# Substitutions in a nanobody against antibiotic biosynthesis monooxygenase

The target was antibiotic biosynthesis monooxygenase from Pseudomonadota, possibly a single domain of it: MALHVIASLYLKPEHAEAAEAELRSMVAKTRTEPGNRRYDLFREQDGSPNLHLYEIYDDQAAFDAHLASPYFGEFRVKSADWFAAPPVIKVLSGIDVAE

The starting nanobody, numbered sequentially rather than by an antibody scheme, was: QVQLVESGGGLVQAGGSLRLSCAASGLDFSMYSMAWFRRAPGKEREFVAAINLYDGSTYYADSVKGRFTISRDHAKNTVSLQMNSLRPEDTAVYYCAAIRWLFEGLLGRSDWYDYWGQGTRVTVSA

A model of the two together, with the target as the first chain:
Amino acid sequence: MALHVIASLYLKPEHAEAAEAELRSMVAKTRTEPGNRRYDLFREQDGSPNLHLYEIYDDQAAFDAHLASPYFGEFRVKSADWFAAPPVIKVLSGIDVAE
Amino acid sequence: QVQLVESGGGLVQAGGSLRLSCAASGLDFSMYSMAWFRRAPGKEREFVAAINLYDGSTYYADSVKGRFTISRDHAKNTVSLQMNSLRPEDTAVYYCAAIRWLFEGLLGRSDWYDYWGQGTRVTVSA
């Protein structure tokens, strides 16, 4: 069954621009993963520095492969001091999902 | 630069209690989740309990619910595990671990934690 992920990144304002740039790079790389079905990046409409992702993977193994990727690891290291609150990653099972 | 140091292990009789502590240094304490894992002889590490140091939310393995309590102390940068009603099957080396990212539903995965202590041995005699 497909794995759905909602990730919320609560950035310090002075690091939000760099975080968005790094996440755009990760979006491009993640979409090349054979097990990734969706990787969408969102900003909040009111100028908040927070960023959000909606992700879909074929299964747990596909999500594990994403998390083991060198670019995800590099992002975790680079972003260590960028957050105003810890990032939250929710791994979800679908109840009623379109498509 | 990040160091996690466990203490409080020892020998205790079944039905007894023990309190483990994990002192954290070199990290922004409130920006982490911290967990206890344990490894019995001949077995793989298993999740025991976790706490989100930012908001205080706690998570427990089913095998310890109602018996163990994880807690935090921001003034001392410590996380504690109060273990009550101990059983021989709780015998293990207990490890403290820390991760900056909160993976709700996945805090039990040992391979996701960035920092680990050296462990403290708990032995529960029959």

All structures, and all judgments of whether a change strengthened, weakened or maintained binding, were computed rather than measured.

## Trp101→Leu

The first candidate replaced Trp101 in the nanobody's CDR3 loop, which nestled among target Leu9, Phe72, Phe75, Arg76, Phe83, Pro87 and Ile89. Leucine was predicted to be strongly deleterious, leaving the start as the running best. No reliable bound structure emerged. Leucine was probably too small to fill this largely hydrophobic pocket.

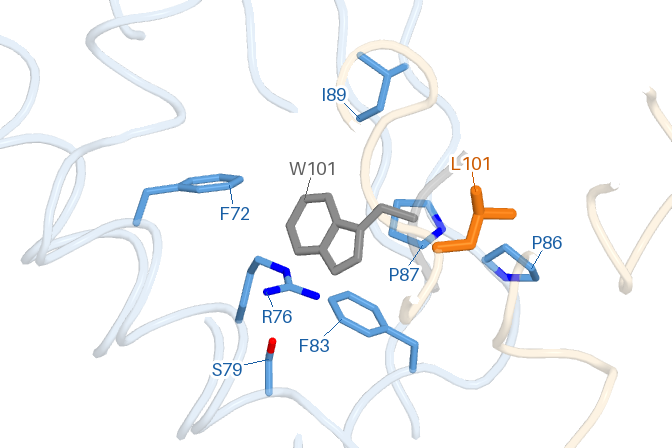
Trp101→Leu, with the old side chain gray, the new one orange and target residues, including Phe72, Phe83 and Ile89, blue. Dashes in these pictures mark polar contacts in a single prediction; the discussion ignores those that don't recur across predictions.

## Tyr54→Val, Phe103→Trp and Arg109→Tyr

Tyr54 in CDR2 lay against target Ala85 and Pro86. In CDR3, Phe103 touched target Leu67 and Ile89, and Arg109 formed a salt bridge with target Asp64. This candidate was a far poorer predicted binder and could not be placed with confidence. Losing the charge pair may have contributed, though no substitution was isolated.

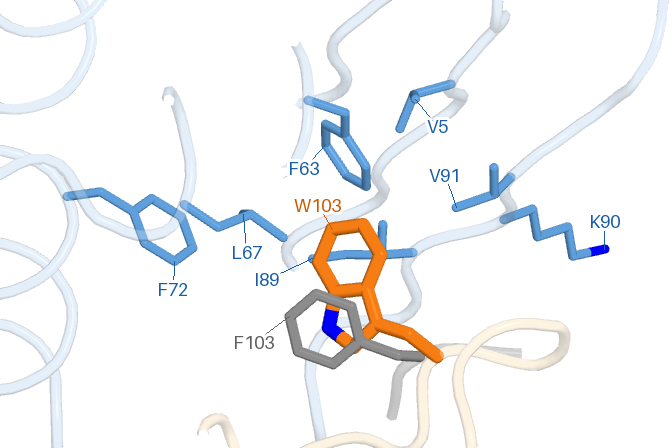
Phe103→Trp, overlaid on the earlier design's pose, near target Leu67, Phe72 and Ile89.

## Ser30→Thr, Phe103→Pro and Glu104→Thr

Ser30 in CDR1 grazed target Pro86, and Phe103 rested on target Leu67 and Ile89. Glu104 shared a backbone hydrogen bond with target Ile89 and touched Lys90. The combination was predicted to be neutral and was not kept. Thr30 still grazed Pro86, Pro103 retained Ile89, and Thr104 only brushed Ile89, suggesting that the lost contacts were dispensable.

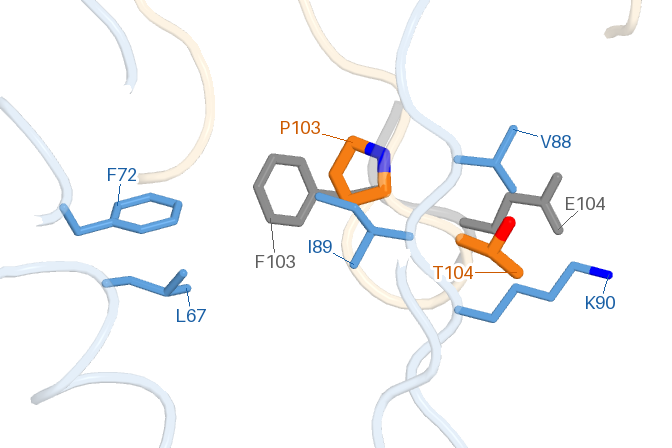
Phe103→Pro and Glu104→Thr beside target Leu67, Ile89 and Lys90.

## Tyr54→Ile, Arg109→Ser and Asp114→Glu

Tyr54 covered target Ala85 and Pro86, while CDR3's Arg109 and Asp114 formed salt bridges with target Asp64 and Arg76, respectively. The result was a much poorer predicted binder with no dependable pose. Removing one charge pair while lengthening a partner in the other may have unsettled the loop, as may losing the tyrosine ring.

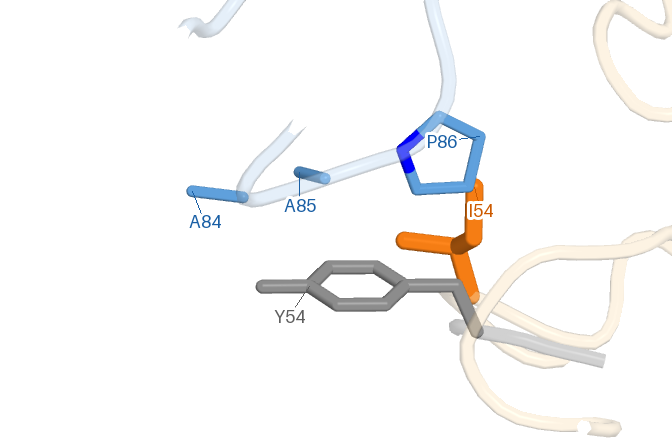
Tyr54→Ile, overlaid on the earlier design's pose, beside target Ala84, Ala85 and Pro86.

## Met31→Trp, Arg100→Thr and Leu102→Met

Met31 in CDR1 lay along the target's Phe83–Pro86 loop. In CDR3, Arg100 hydrogen-bonded to the backbone of target Ala80, and Leu102 paired backbone to backbone with target Pro87 and Ile89. Together, the substitutions were predicted to be highly deleterious. The bound geometry was uncertain, so crowding by the bulky tryptophan is only one possible cause.

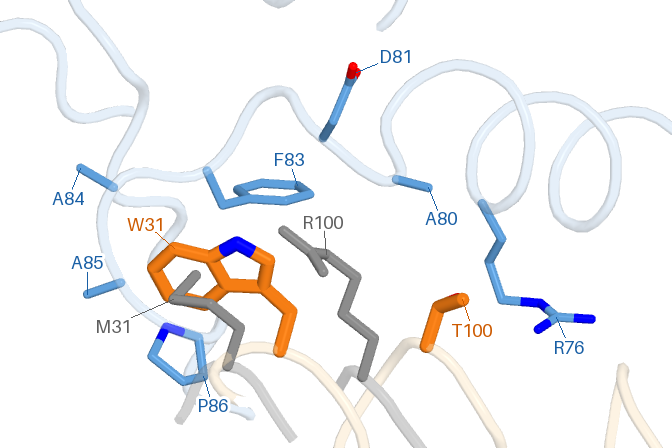
Met31→Trp and Arg100→Thr with target Ala80 and Phe83 through Pro86.

## Trp101→Phe

This candidate put a smaller ring where Trp101 had filled the target pocket around Phe72 and Phe83. The substitution was predicted to be neutral, and tryptophan stayed. Phe101 kept target Arg76, Phe83, Pro87 and Ile89 but lost Leu9, Phe72 and Phe75, while nanobody Arg100 gained a hydrogen bond to the Arg76 backbone. Given the leucine result, a flat aromatic ring seemed to matter more than filling the whole pocket.

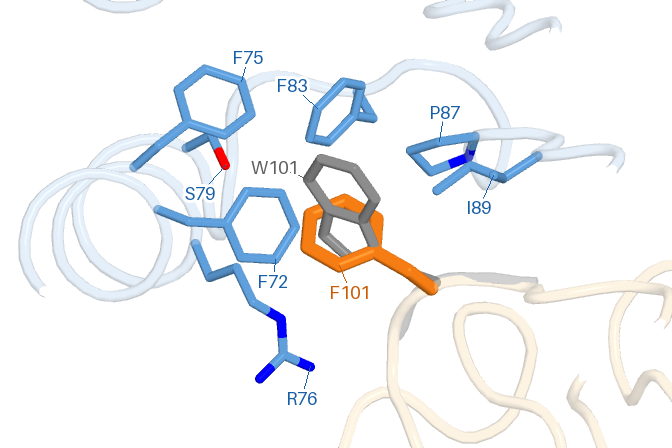
Trp101→Phe among target Phe72, Arg76, Phe83, Pro87 and Ile89.

## Arg100→Pro, Trp101→Phe and Glu104→Arg

Here the same pocket substitution joined changes to Arg100, bonded to target Ala80, and Glu104, beside target Ile89 and Lys90. A far poorer predicted binder resulted, without a trustworthy complex. Since Phe101 alone was tolerated, suspicion fell on its companions: proline could distort the loop, and arginine could be repelled by Lys90.

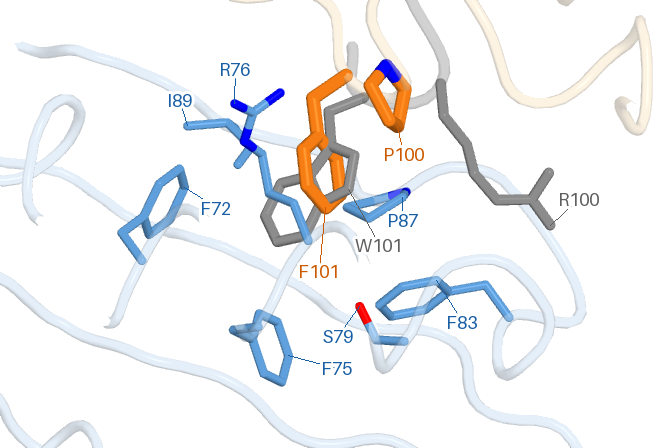
Trp101→Phe and Arg100→Pro near target Arg76, Phe83 and Pro87.

## Ser30→Asn, Met31→Lys and Trp112→Phe

Ser30 skimmed target Pro86, Met31 followed the target's Phe83–Pro86 loop, and Trp112 in CDR3 leaned on target Leu67. This set was predicted to be deleterious, and its contacts could not be assigned. A charge against a nonpolar loop and a smaller ring against Leu67 were both plausible costs.

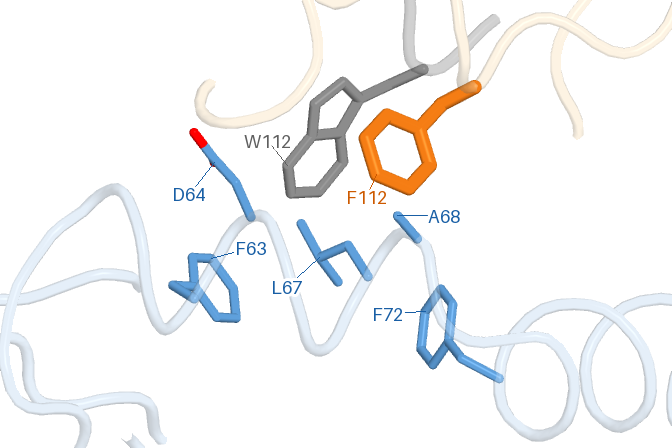
Trp112→Phe near target Asp64, Leu67 and Phe72.

## Leu102→Phe

Leu102 held target Pro87 and Ile89 through backbone hydrogen bonds. Phenylalanine was predicted to be neutral and was set aside. It made only glancing contact with target Pro86, Pro87 and Ile89, but nanobody Leu106 now reached target Leu67, perhaps offsetting the lost bonds.

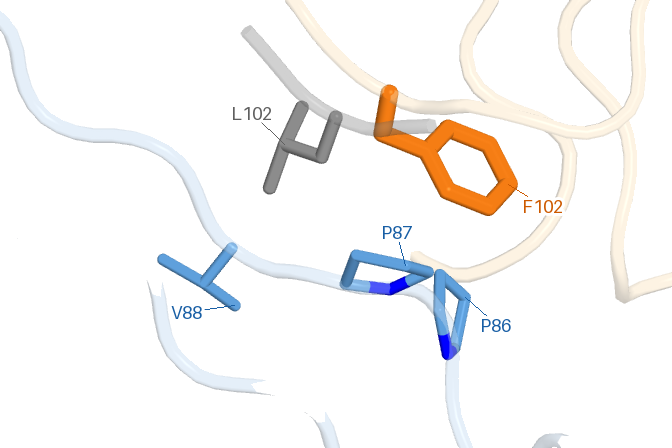
Leu102→Phe alongside target Pro86, Pro87 and Val88.

## Ile99→Gln

Ile99 in CDR3 only just reached target Arg76. With glutamine, predicted binding was essentially unchanged, and the running best stood. Gln99 made no lasting target contact, so apparently little had been lost or gained.

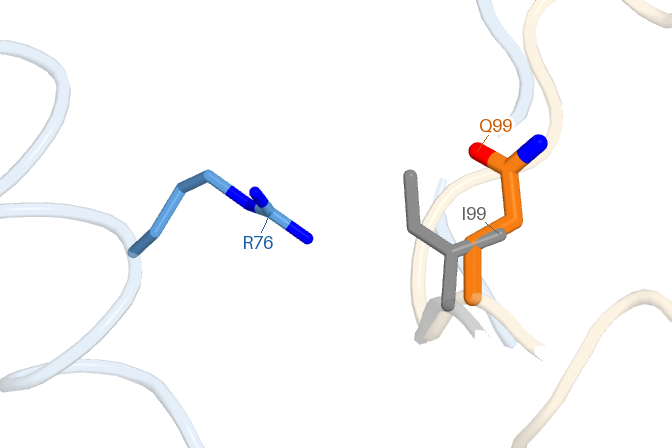
Ile99→Gln near target Arg76.

## Met31→Lys, Trp101→Phe and Trp112→Phe

This candidate altered Met31 on the target's Phe83–Pro86 loop, Trp101 in the pocket and Trp112 on target Leu67. It was a poorer predicted binder, with no well-defined placement. An earlier deleterious candidate also carried Lys31 and Phe112, which implicated that pair without separating its members.

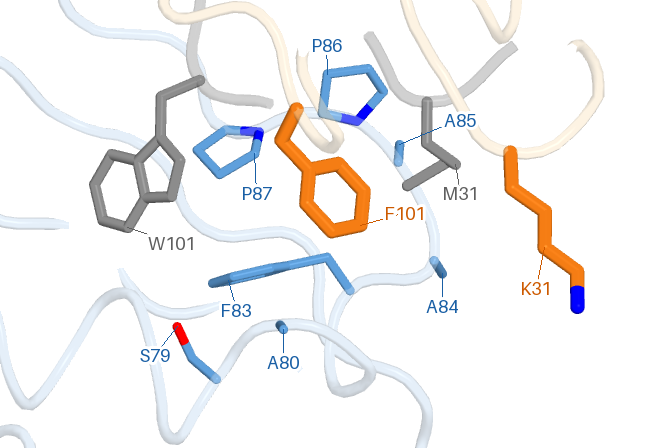
Trp101→Phe and Met31→Lys with target Phe83 through Pro87.

## Ile99→Glu

An acidic residue replaced Ile99, which had lightly touched target Arg76. The substitution was predicted to be beneficial, and this candidate became the running best. Glu99 formed a salt bridge with Arg76. Because the similarly shaped but uncharged glutamine had been neutral, the negative charge was the likely source of the gain.

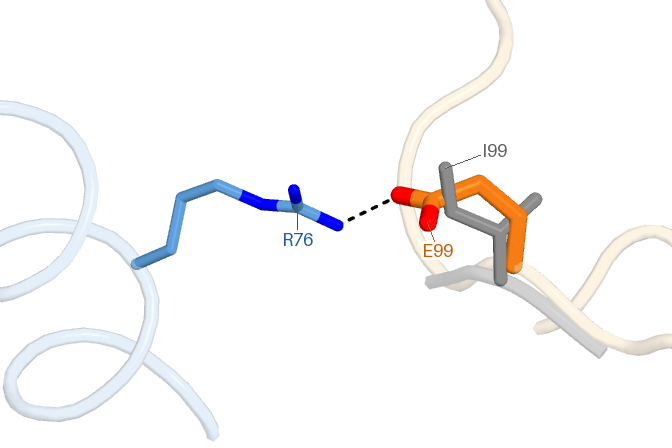
Ile99→Glu near target Arg76.

## Glu99→Ile, Arg100→Gln and Leu102→Tyr

Glu99, paired with target Arg76, reverted to isoleucine. Also replaced were Arg100, bonded to target Ala80, and Leu102, bonded to target Pro87 and Ile89. This candidate was a far better predicted binder and took over as the running best.

Gln100 kept the Ala80 hydrogen bond and added packing against target Phe83 and Pro87, while Tyr102 preserved the backbone pairing. The salt bridge at position 99 disappeared, as did nanobody Phe103's contact with target Leu67. A closer fit at positions 100 and 102 may have outweighed those losses, although neither substitution was tested alone.

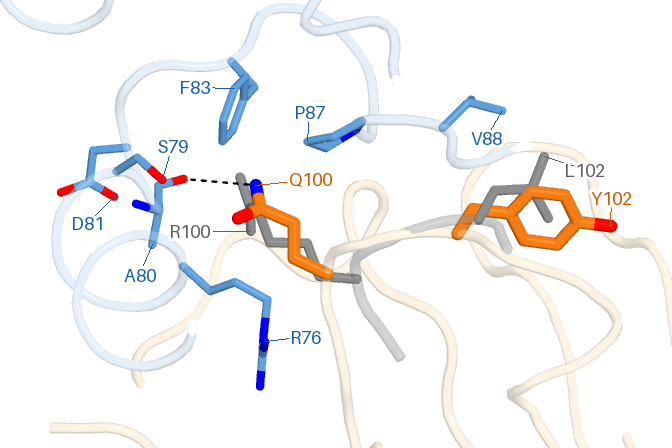
Arg100→Gln and Leu102→Tyr with target Ala80, Phe83, Pro87 and Val88.

## Ile99→Trp, Gln100→Tyr and Tyr102→Phe

Ile99 brushed target Arg76, Gln100 fitted against target Ala80, Phe83 and Pro87, and Tyr102 bonded to target Pro87 and Ile89. Changing all three was predicted to be severely deleterious. Trp99 found no stable partner, Tyr100 kept the Ala80 bond and Phe83 contact, and Phe102 bonded only to Ile89. Nanobody Phe103 traded target Val91 for Leu67. The added bulk may have pushed the loop away from Pro87.

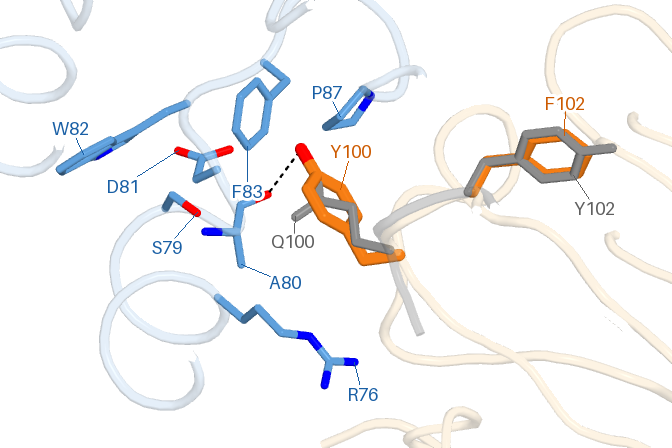
Gln100→Tyr and Tyr102→Phe near target Ala80, Phe83 and Pro87.

## Met31→Leu, Ile99→Gly and Trp112→Phe

In the running best, Met31 spanned target Phe83 through Pro86, Ile99 grazed target Arg76, and Trp112 touched target Leu67, Phe72 and Ile89. The candidate was a much poorer predicted binder. Leu31 retained only Ala85, Phe112 only Leu67, and Gly99 no steady contact. Nanobody Phe103 also lost target Val91. Thinner packing and a more flexible loop probably outweighed nanobody Glu104's new contacts with target Val88, Ile89 and Lys90.

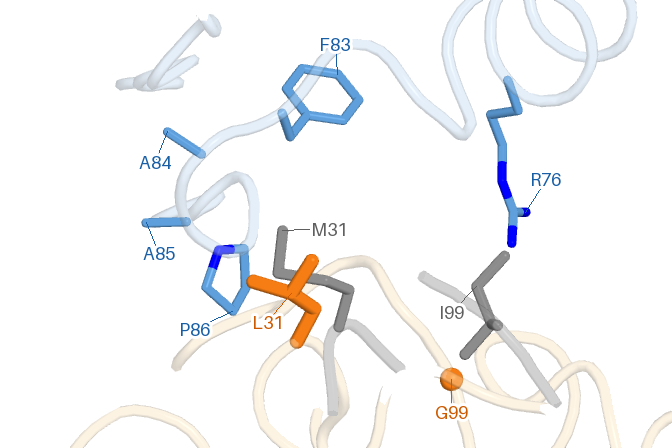
Met31→Leu and Ile99→Gly with target Arg76 and Phe83 through Pro86.

## Ser33→Ile, Phe103→Val and Gly105→Ser

Neither Ser33 in CDR1 nor Gly105 in CDR3 consistently touched the target, whereas Phe103 lay against target Ile89 and Val91. These substitutions gave a better predicted binder, and all were carried forward. Ile33 made no steady contact, Val103 kept Ile89, and Ser105 just reached Val91. The contacts did not explain the gain.

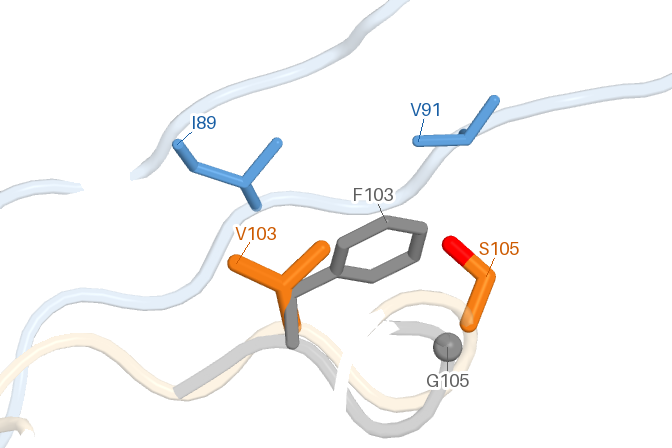
Phe103→Val and Gly105→Ser beside target Ile89 and Val91.

## Tyr54→Met, Ile99→Gln and Trp101→Tyr

Tyr54 rested on target Ala85 and Pro86, Ile99 skimmed target Arg76, and Trp101 filled the pocket. The combination was predicted to be deleterious. Met54 and Gln99 kept their predecessors' contacts, but Tyr101 lost target Leu9, Phe75 and Phe83, and nanobody Tyr102 lost target Val88. As phenylalanine had been tolerated at 101, the polar hydroxyl may have suited the pocket poorly, though its effect was not isolated.

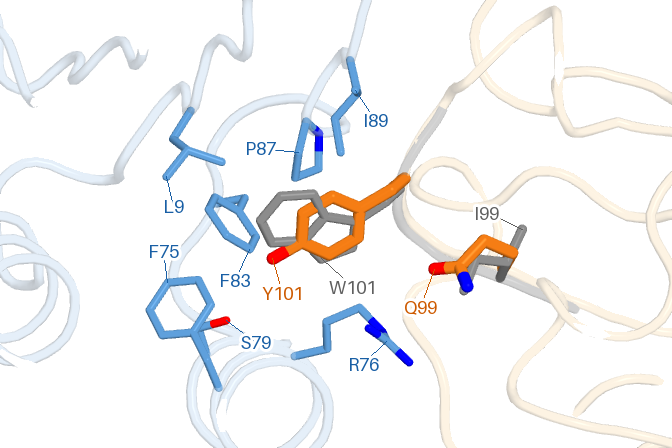
Trp101→Tyr and Ile99→Gln with target Leu9, Phe75, Arg76 and Phe83.

## Met31→Arg, Glu104→Leu and Trp112→Phe

Met31 lined the target's Phe83–Pro86 loop, Glu104 lightly touched target Ile89, and Trp112 now met target Leu67, Phe72 and Arg76. This candidate was a far poorer predicted binder. Arg31 hydrogen-bonded to the Phe83 backbone but lost Ala85 and Pro86 and approached positively charged target Lys12. Leu104 still grazed Ile89, while Phe112 had no lasting contact. Elsewhere, nanobody Ile33 gained target Pro86, and Gln100 lost its packing against target Ala80. Charge repulsion and lost aromatic packing were likely contributors.

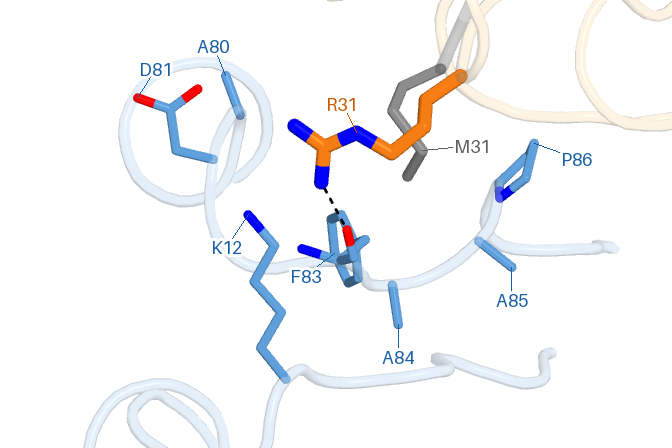
Met31→Arg near target Lys12, Phe83 and Ala84.

## What the predictions favor

The overall best design carried Ser33→Ile, Arg100→Gln, Leu102→Tyr, Phe103→Val and Gly105→Ser. It was a far better predicted binder than the start, with a confidently modelled interface.

Its sequence was: QVQLVESGGGLVQAGGSLRLSCAASGLDFSMYIMAWFRRAPGKEREFVAAINLYDGSTYYADSVKGRFTISRDHAKNTVSLQMNSLRPEDTAVYYCAAIQWYVESLLGRSDWYDYWGQGTRVTVSA

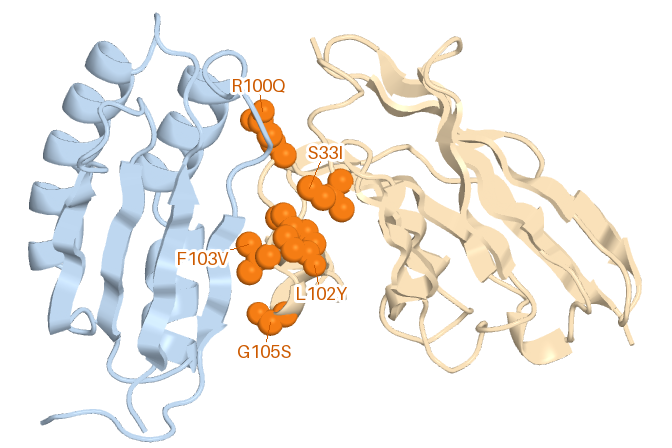
The whole final complex, with the target pale blue, the nanobody pale orange and side chains that differ from the start as orange spheres.

The predictions favor an interface carried by CDR3, with a hydrophobic aromatic residue at 101 in the target pocket around Phe72, Phe83 and Ile89. Beside it, they favor glutamine at 100, bonded to target Ala80, together with tyrosine at 102, whose backbone pairs with target Pro87 and Ile89. Nanobody Met31 and Tyr54 cover the target's nonpolar loop, Trp112 covers target Leu67 and Phe72, and Arg109 and Asp114 complement the charges of target Asp64 and Arg76. Glutamate at 99 can also engage Arg76, although the best design lacked it, and position 103 accepts a small nonpolar residue.

The clearest substitution to avoid is leucine at 101. On evidence from combinations alone, the predictions also disfavor a positive charge at 31, a smaller ring at 112, proline or tyrosine at 100, and replacing Tyr54 together with Arg109.